Designing a minibinder for Sigma 54 modulation protein/ribosomal protein S30EA

The target is Sigma 54 modulation protein/ribosomal protein S30EA from Alteromonadales.

Target sequence: MKINISGHHVEITDAIIDVINSKYVKVAKHFPSLMSLEAILTVDKNAHKIEVVTNYENQKVAVSASDDDMYVAIGNSVKKMESALQHRKGVLKANKHNKYQVSQSELVADAHP

Starting binder sequence: DDPTEEEILEHMRDVNPVYLKARRAVAAAQALGLSGEALKRYAGYTLQDLRDMRRFLRKMRRRLERKRRRQ

Here is the predicted structure of the unmutated complex.
């Protein structure tokens, strides 16, 4: 899984890169089909925000987290992304088992975050 | 959300090795007499990186201590 990191009004240092990579190991382990993940970091005064976007099973999954500490925000984004991916995985698994027209529920589940 | 003790420990576990790696790299660059951009280029980290990660780890240790006092 490739992680692309960019910043708005914040320098992306090797420390930030290393921490993001370290924390997203769990996501990559649990969701090995993920090809890439984009993280966008923004700083506005004391507000540190990270937005994380990936594509899982042809569906965009996006989360965000904010804190006065960037490393806290990064950690919270991992928790949110895992929850979002687990939810998406559960919907897809249920649709395969039921073998009925469930494509609309799949689109609704990820189109309205 | 109020993180659990396990979540606090996980945060510290994920960041502490990066901090130690960065501290060693910066110390090696400083031993060579490097500073500023030369230090950053050689070590891959800055003094600000160390301060930021240490602040984070100190914050997590304080939160963990508070959680344990309530138990």
């Amino acid at each position: 899984m490739k992680i692309n990191i960019s910043g708005h009004h914040v320098e992306i240092t090797d420390a930030i890169i290393d921490v993001i990579n370290s924390k997203y190991v769990k996501v990559a382990k649990h969701f090995p089909s993920l090809m890439s993940l984009e993280a966008i970091l923004t700083v506005d005064k004391n507000a540190h925000k990270i937005e994380v976007v990936t594509n899982y099973e042809n569906q965009k999954v996006a989360v965000s987290a904010s804190d006065d500490d960037m490393y806290v925000a990064i950690g919270n984004s991992v928790k949110k992304m895992e929850s979002a991916l687990q939810h998406r995985k559960g919907v897809l698994k249920a649709n395969k088992h039921n073998k009925y027209q469930v494509s609309q529920s799949e689109l609704v589940a990820d189109a309205h975050p | 959300d109020d993180p659990t003790e396990e979540e606090i420990l996980e945060h510290m576990r994920d960041v502490n090795p990066v901090y130690l790696k960065a501290r060693r790299a910066v110390a090696a660059a400083q031993a060579l007499g490097l500073s500023g951009e030369a230090l950053k280029r050689y070590a891959g980290y800055t003094l600000q990186d160390l301060r930021d990660m240490r602040r984070f780890l100190r914050k997590m240790r304080r939160r963990l201590e508070r959680k344990r006092r309530r138990q």

Every structure and every effect on binding described here is a computed prediction, not a measurement.

What happens if aspartate 14, in the binder's first helix, is changed to tryptophan?

Result: The candidate is predicted to bind far worse than the starting design, which remains the reference, the best design so far. Binder Asp14 forms a salt bridge with target Lys23 and a backbone hydrogen bond with target Ser22. Tryptophan lies against both residues but makes neither bond, suggesting that bulk is a poor replacement for these polar interactions.

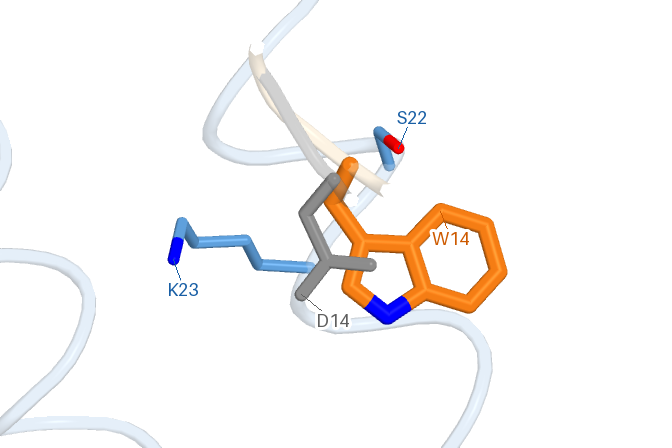
Aspartate 14 to tryptophan beside target Ser22 and Lys23, with the old side chain gray, the new one orange and target residues blue. Each close-up shows one of several predicted models, with close polar atoms joined by dashes; only those that persist from model to model count as bonds in the text.

How does the binder respond to changing methionine 53, in its third helix, to glutamate?

Result: The modelled interaction gets much weaker. Met53 rests against target Ala15 and Tyr71, whereas glutamate keeps only Tyr71, and binder Phe56 also loses touch with target Asp69. The likely problem is a charge placed where a nonpolar side chain fits.

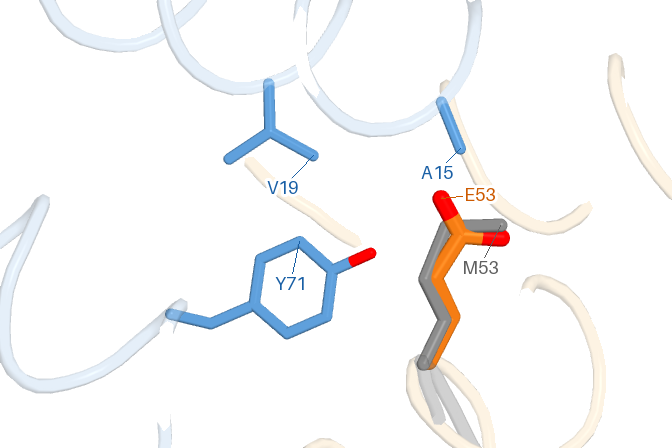
Methionine 53 to glutamate, with target Ala15, Val19 and Tyr71.

What about histidine 11 to tryptophan in the first helix, together with leucine 39 to isoleucine in the second?

Result: This candidate ranks better and becomes the reference. His11 hydrogen-bonds to target Lys23 and touches Gly75. Tryptophan gives up that bond but covers target Gly75 and Asn76. Binder Glu7 and Glu10 also settle against target Lys79 and Lys26, respectively, while binder Asp14 loses its backbone bond to Ser22. A broad ring plausibly suits the space over a glycine, and residue 39 makes no lasting target contact, but the two effects cannot be separated.

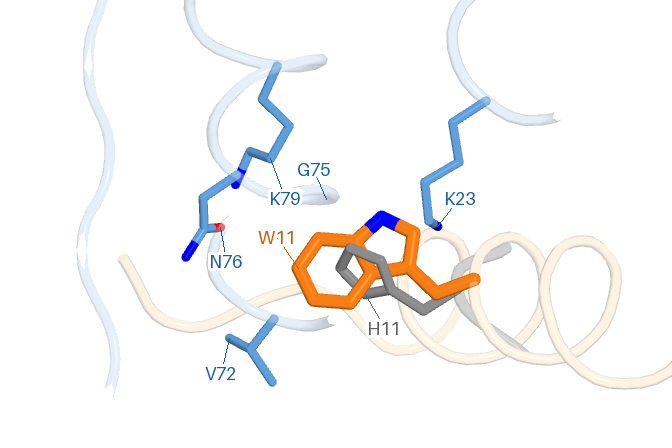
Histidine 11 to tryptophan, with target Lys23, Val72, Gly75, Asn76 and Lys79.

What follows from changing aspartate 14 to glutamate and, in the third helix, aspartate 49 to serine?

Result: The pair is predicted to impair binding severely. In the reference, binder Asp14 pairs with target Lys23, while Asp49 hydrogen-bonds to target Thr13 and sits against Ala15. The candidate cannot be placed reliably on the target, so its contacts are unknown. Glutamate may be too long or serine too short, and either could be responsible.

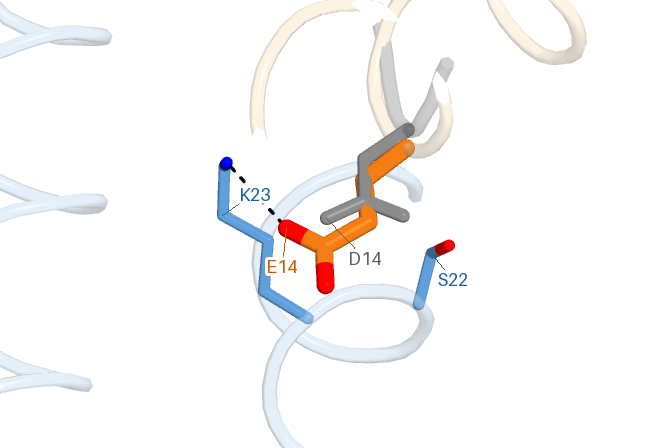
Aspartate 14 to glutamate, with target Ser22 and Lys23.

Does changing proline 17 to alanine, in the first helix, make a difference?

Result: The substitution is expected to help, and Ala17 joins the reference. Neither residue has a consistent contact with the target, so contacts do not explain the gain. Proline disrupts helical hydrogen bonding, and alanine may steady a helix that carries much of the interface.

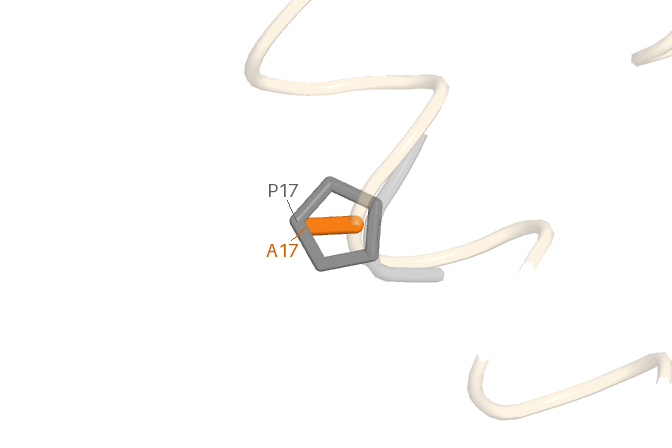
Proline 17 to alanine, with no target residue near enough to be drawn.

How do two loop substitutions, aspartate 1 to tyrosine and glycine 44 to leucine, fare together?

Result: They rank far worse, and the binder's position becomes uncertain. In the reference, Asp1 only grazes target Asn76 and Lys79, and Gly44 only grazes target Asp14. Such light contacts explain little. The loop at 44 may need glycine's small size or flexibility, though the tyrosine could also contribute.

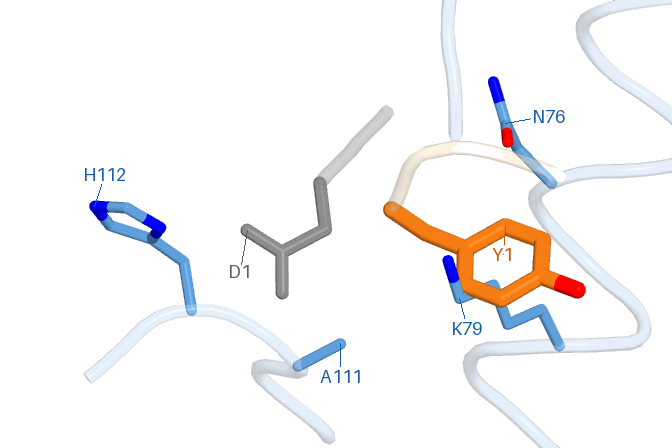
Aspartate 1 to tyrosine, overlaid on the reference pose, with target Asn76, Lys79, Ala111 and His112.

What is the effect of proline 3 to glutamine with tyrosine 45 to histidine, also both in loops?

Result: Predicted binding is much worse, with no dependable bound arrangement. Pro3 only brushes target Lys79, but Tyr45 lies against target Asp14 and Ala15 and hydrogen-bonds to Asp18. A more polar histidine might cover that patch poorly, although this pair cannot show which substitution matters.

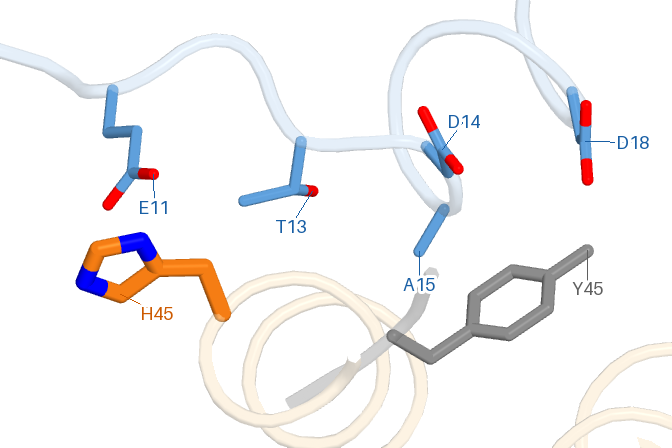
Tyrosine 45 to histidine, overlaid on the reference pose, with target Glu11, Thr13, Asp14, Ala15 and Asp18.

What if the third helix has aspartate 52 changed to asparagine and lysine 67 to valine?

Result: The ranking is essentially unchanged, and the reference stays. Residue 52 skims target Tyr71 in either form, and residue 67 has no regular partner on the target. Both charges seem to lie outside the main interface.

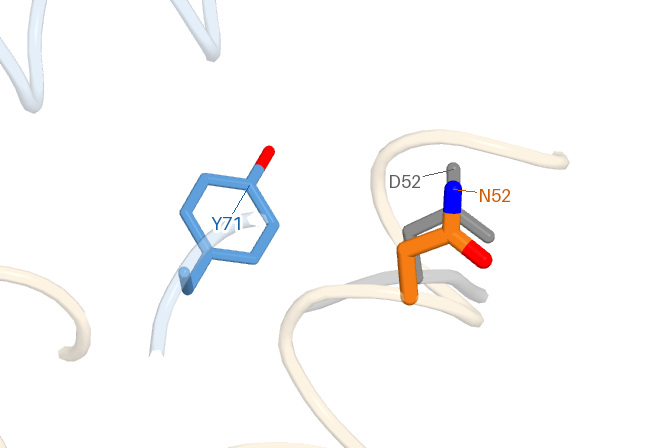
Aspartate 52 to asparagine, with target Tyr71.

Where does a candidate land with isoleucine 39 changed back to leucine and glycine 44 to arginine?

Result: It ranks far worse, and no trustworthy complex emerges. In the reference, Ile39 holds no stable target contact and Gly44 lies just at the edge of target Asp14. Since the starting design docks in the model with Leu39, suspicion falls on arginine. Both candidates with a large residue at 44 fare badly, though each carries another substitution.

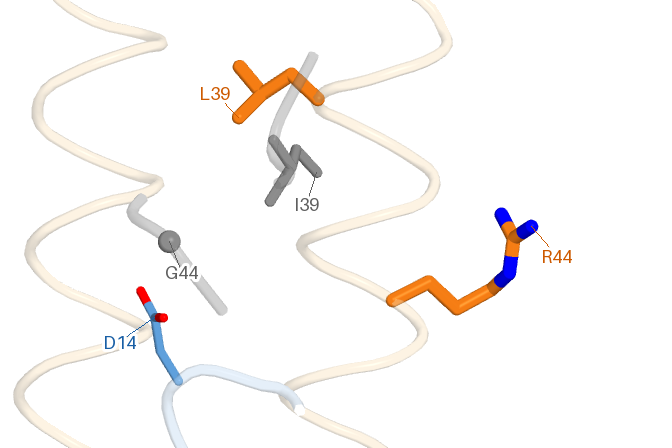
Glycine 44 to arginine and isoleucine 39 to leucine, overlaid on the reference pose, with target Asp14.

What comes of aspartate 52 to tyrosine plus phenylalanine 56 to aspartate, both in the third helix?

Result: The combination is expected to hurt greatly, and leaves the binding geometry unresolved. Reference Phe56 rests on target Asp69, Tyr71 and Val72, while Asp52 hardly reaches Tyr71. Aspartate at 56 would remove a nonpolar ring and bring negative charge near target Asp68 and Asp69. That is a plausible cause, though Tyr52 might also crowd the site.

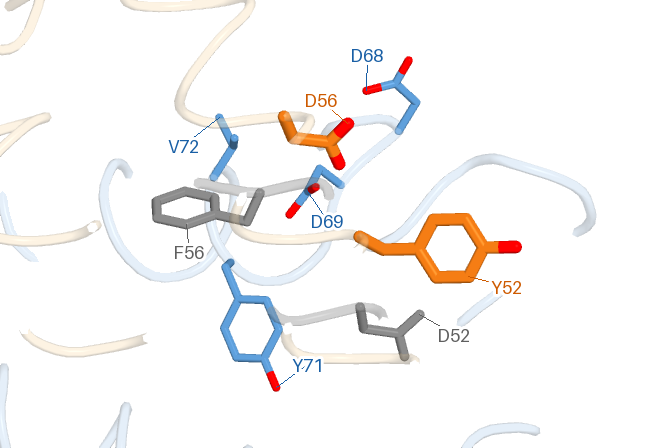
Phenylalanine 56 to aspartate and aspartate 52 to tyrosine, overlaid on the reference pose, with target Asp68, Asp69, Tyr71 and Val72.

How does phenylalanine 56 to arginine do, alongside aspartate 2 to tryptophan in the opening loop?

Result: The modelled interaction gets far weaker, and the binder has no reliable placement. Asp2 has only a glancing contact with target Lys79 to lose. Arginine could in principle pair with the target's nearby aspartates, so the outcome hints that covering target Tyr71 and Val72 matters more than charge at 56. The effect of Trp2 remains unknown.

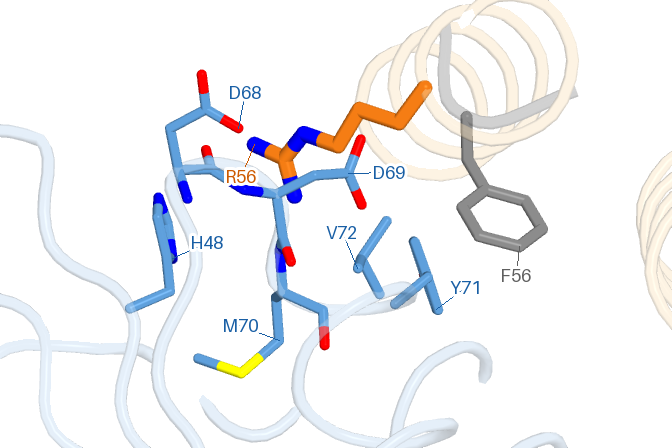
Phenylalanine 56 to arginine, overlaid on the reference pose, with target residues including Asp68, Asp69, Tyr71 and Val72.

What happens when tyrosine 45 to leucine is combined with methionine 53 to glutamate?

Result: The candidate is predicted to bind far worse, and its contacts cannot be read with confidence. In the reference, both positions touch target Ala15. Glu53 alone is very damaging to the starting design and could account for this drop, so little can be concluded about Leu45.

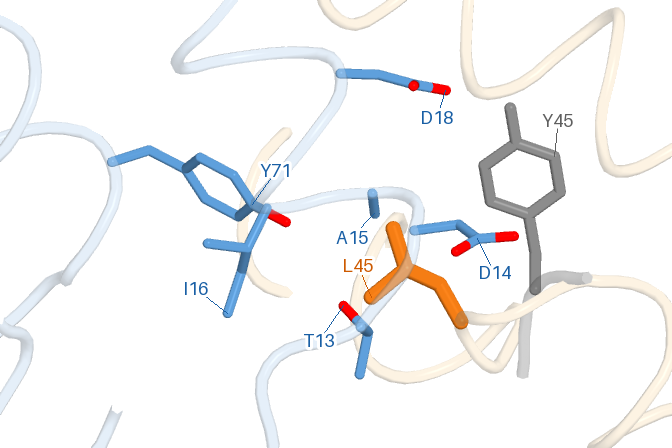
Tyrosine 45 to leucine, overlaid on the reference pose, with target residues including Asp14, Ala15 and Asp18.

What about proline 3 to leucine in the opening loop, with arginine 63 to lysine in the third helix?

Result: The modelled interaction gets stronger, and both substitutions enter the reference. Where proline scarcely reaches target Lys79, leucine nestles against it, perhaps using the nonpolar stretch of the lysine side chain. Residue 63 has no persistent target contact in either form. Leu3 is the likelier contributor, but it is not tested alone.

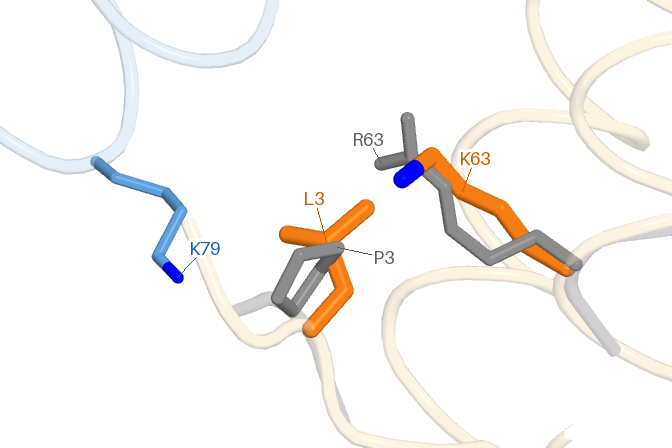
Proline 3 to leucine and arginine 63 to lysine, with the earlier binder overlaid on the new pose beside target Lys79.

How does the design respond to leucine 3 to tryptophan and aspartate 49 to histidine?

Result: Together they are predicted to impair binding sharply. Trp3 touches target Gly75 and Lys79 and hydrogen-bonds to Asn76, and binder Asp2 gains a backbone hydrogen bond with Lys79. However, binder Trp11 leaves target Val72, Asn76 and Lys79 for Val19 and Lys23. His49 still touches target Thr13 but loses the hydrogen bond to it and the contact with Ala15. The shift of Trp11, the loss of Asp49, or both may outweigh the new contacts.

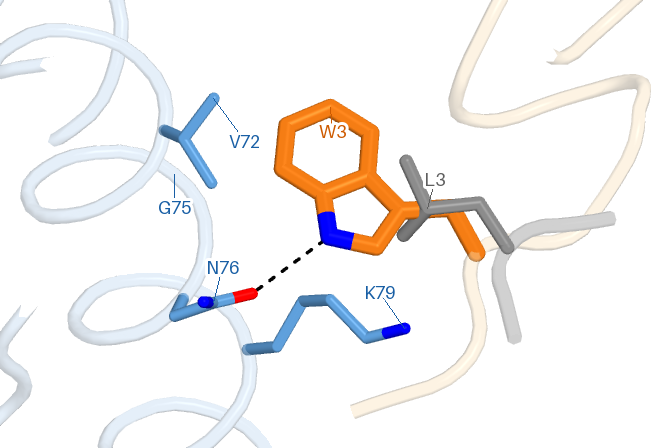
Leucine 3 to tryptophan, with target Val72, Gly75, Asn76 and Lys79.

What does tyrosine 45 to valine do on its own?

Result: Predicted binding stays about level, and the reference keeps Tyr45. Valine maintains contact with target Asp14 and Ala15 without the hydrogen bond to Asp18, so neither that bond nor an aromatic ring appears essential. The earlier losses with His45 and Leu45 may therefore reflect their companion substitutions or those particular side chains.

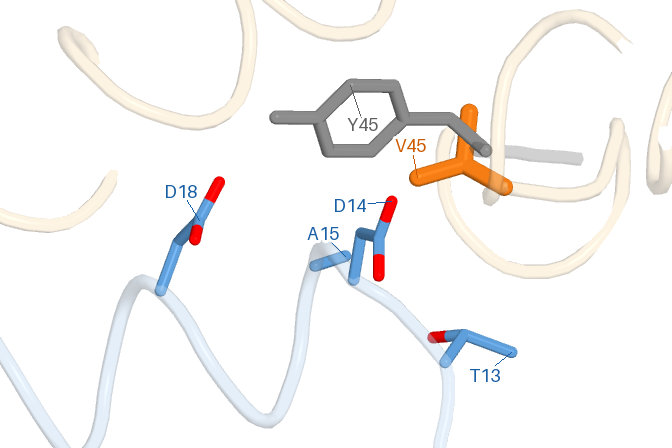
Tyrosine 45 to valine, with target Thr13, Asp14, Ala15 and Asp18.

What is the effect of valine 18 to methionine, in the first helix?

Result: This candidate ranks far worse. Binder Val18 sits against target Asp18 and Val19. Methionine keeps Val19, leaves Asp18 and reaches target Ala15 and Tyr71. Binder Lys59 gains contact with target Val72, but binder Trp11, Asp14 and Val15 lose their packing against target Val72, Lys23 and Val19, respectively. The longer side chain seems to unseat the first helix.

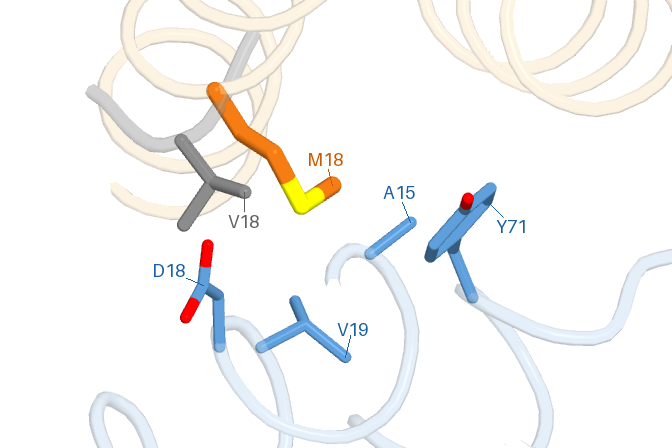
Valine 18 to methionine, with target Ala15, Asp18, Val19 and Tyr71.

The best design overall carries proline 3 to leucine, histidine 11 to tryptophan, proline 17 to alanine, leucine 39 to isoleucine and arginine 63 to lysine. It ranks far better than the start, and its interface is predicted with confidence.

Final binder sequence: DDLTEEEILEWMRDVNAVYLKARRAVAAAQALGLSGEAIKRYAGYTLQDLRDMRRFLRKMRRKLERKRRRQ

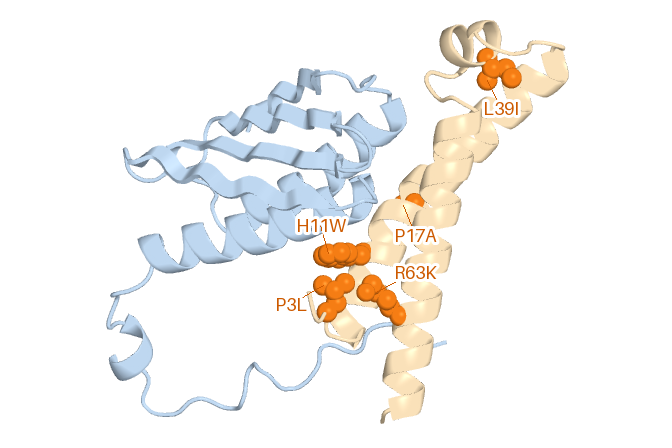
The whole final complex, with the target pale blue, the binder pale orange and side chains that differ from the start as orange spheres.

Against this target, the predictions favor well-fitted nonpolar side chains along its helices. Binder Trp11 covers target Val72, Gly75, Asn76 and Lys79, with binder Leu3 also against Lys79. Compact valines at binder positions 15 and 18 meet target Val19, and binder Met53 and Phe56 share target Tyr71. Position 45 covers target Asp14 and Ala15 as either tyrosine or valine. Away from the contacts, alanine is preferred to proline at 17.

Around this center, the favored design supplies complementary polar groups. Binder Glu7, Glu10 and Asp14 face target Lys79, Lys26 and Lys23, while binder Lys21, Lys40 and Lys59 face target Asp18, Glu11 and the Asp68 and Asp69 pair. Binder Asp49 hydrogen-bonds to target Thr13, and in the final model binder Gly44 bonds backbone to backbone with target Asp14.

The predictions argue most directly against tryptophan at binder position 14, methionine at 18 and glutamate at 53. With less certainty, because the evidence comes from paired substitutions, they also disfavor a charge at 56, a large residue at 44 and replacing Asp49. A larger side chain appears worthwhile only when its neighbors keep their own packing.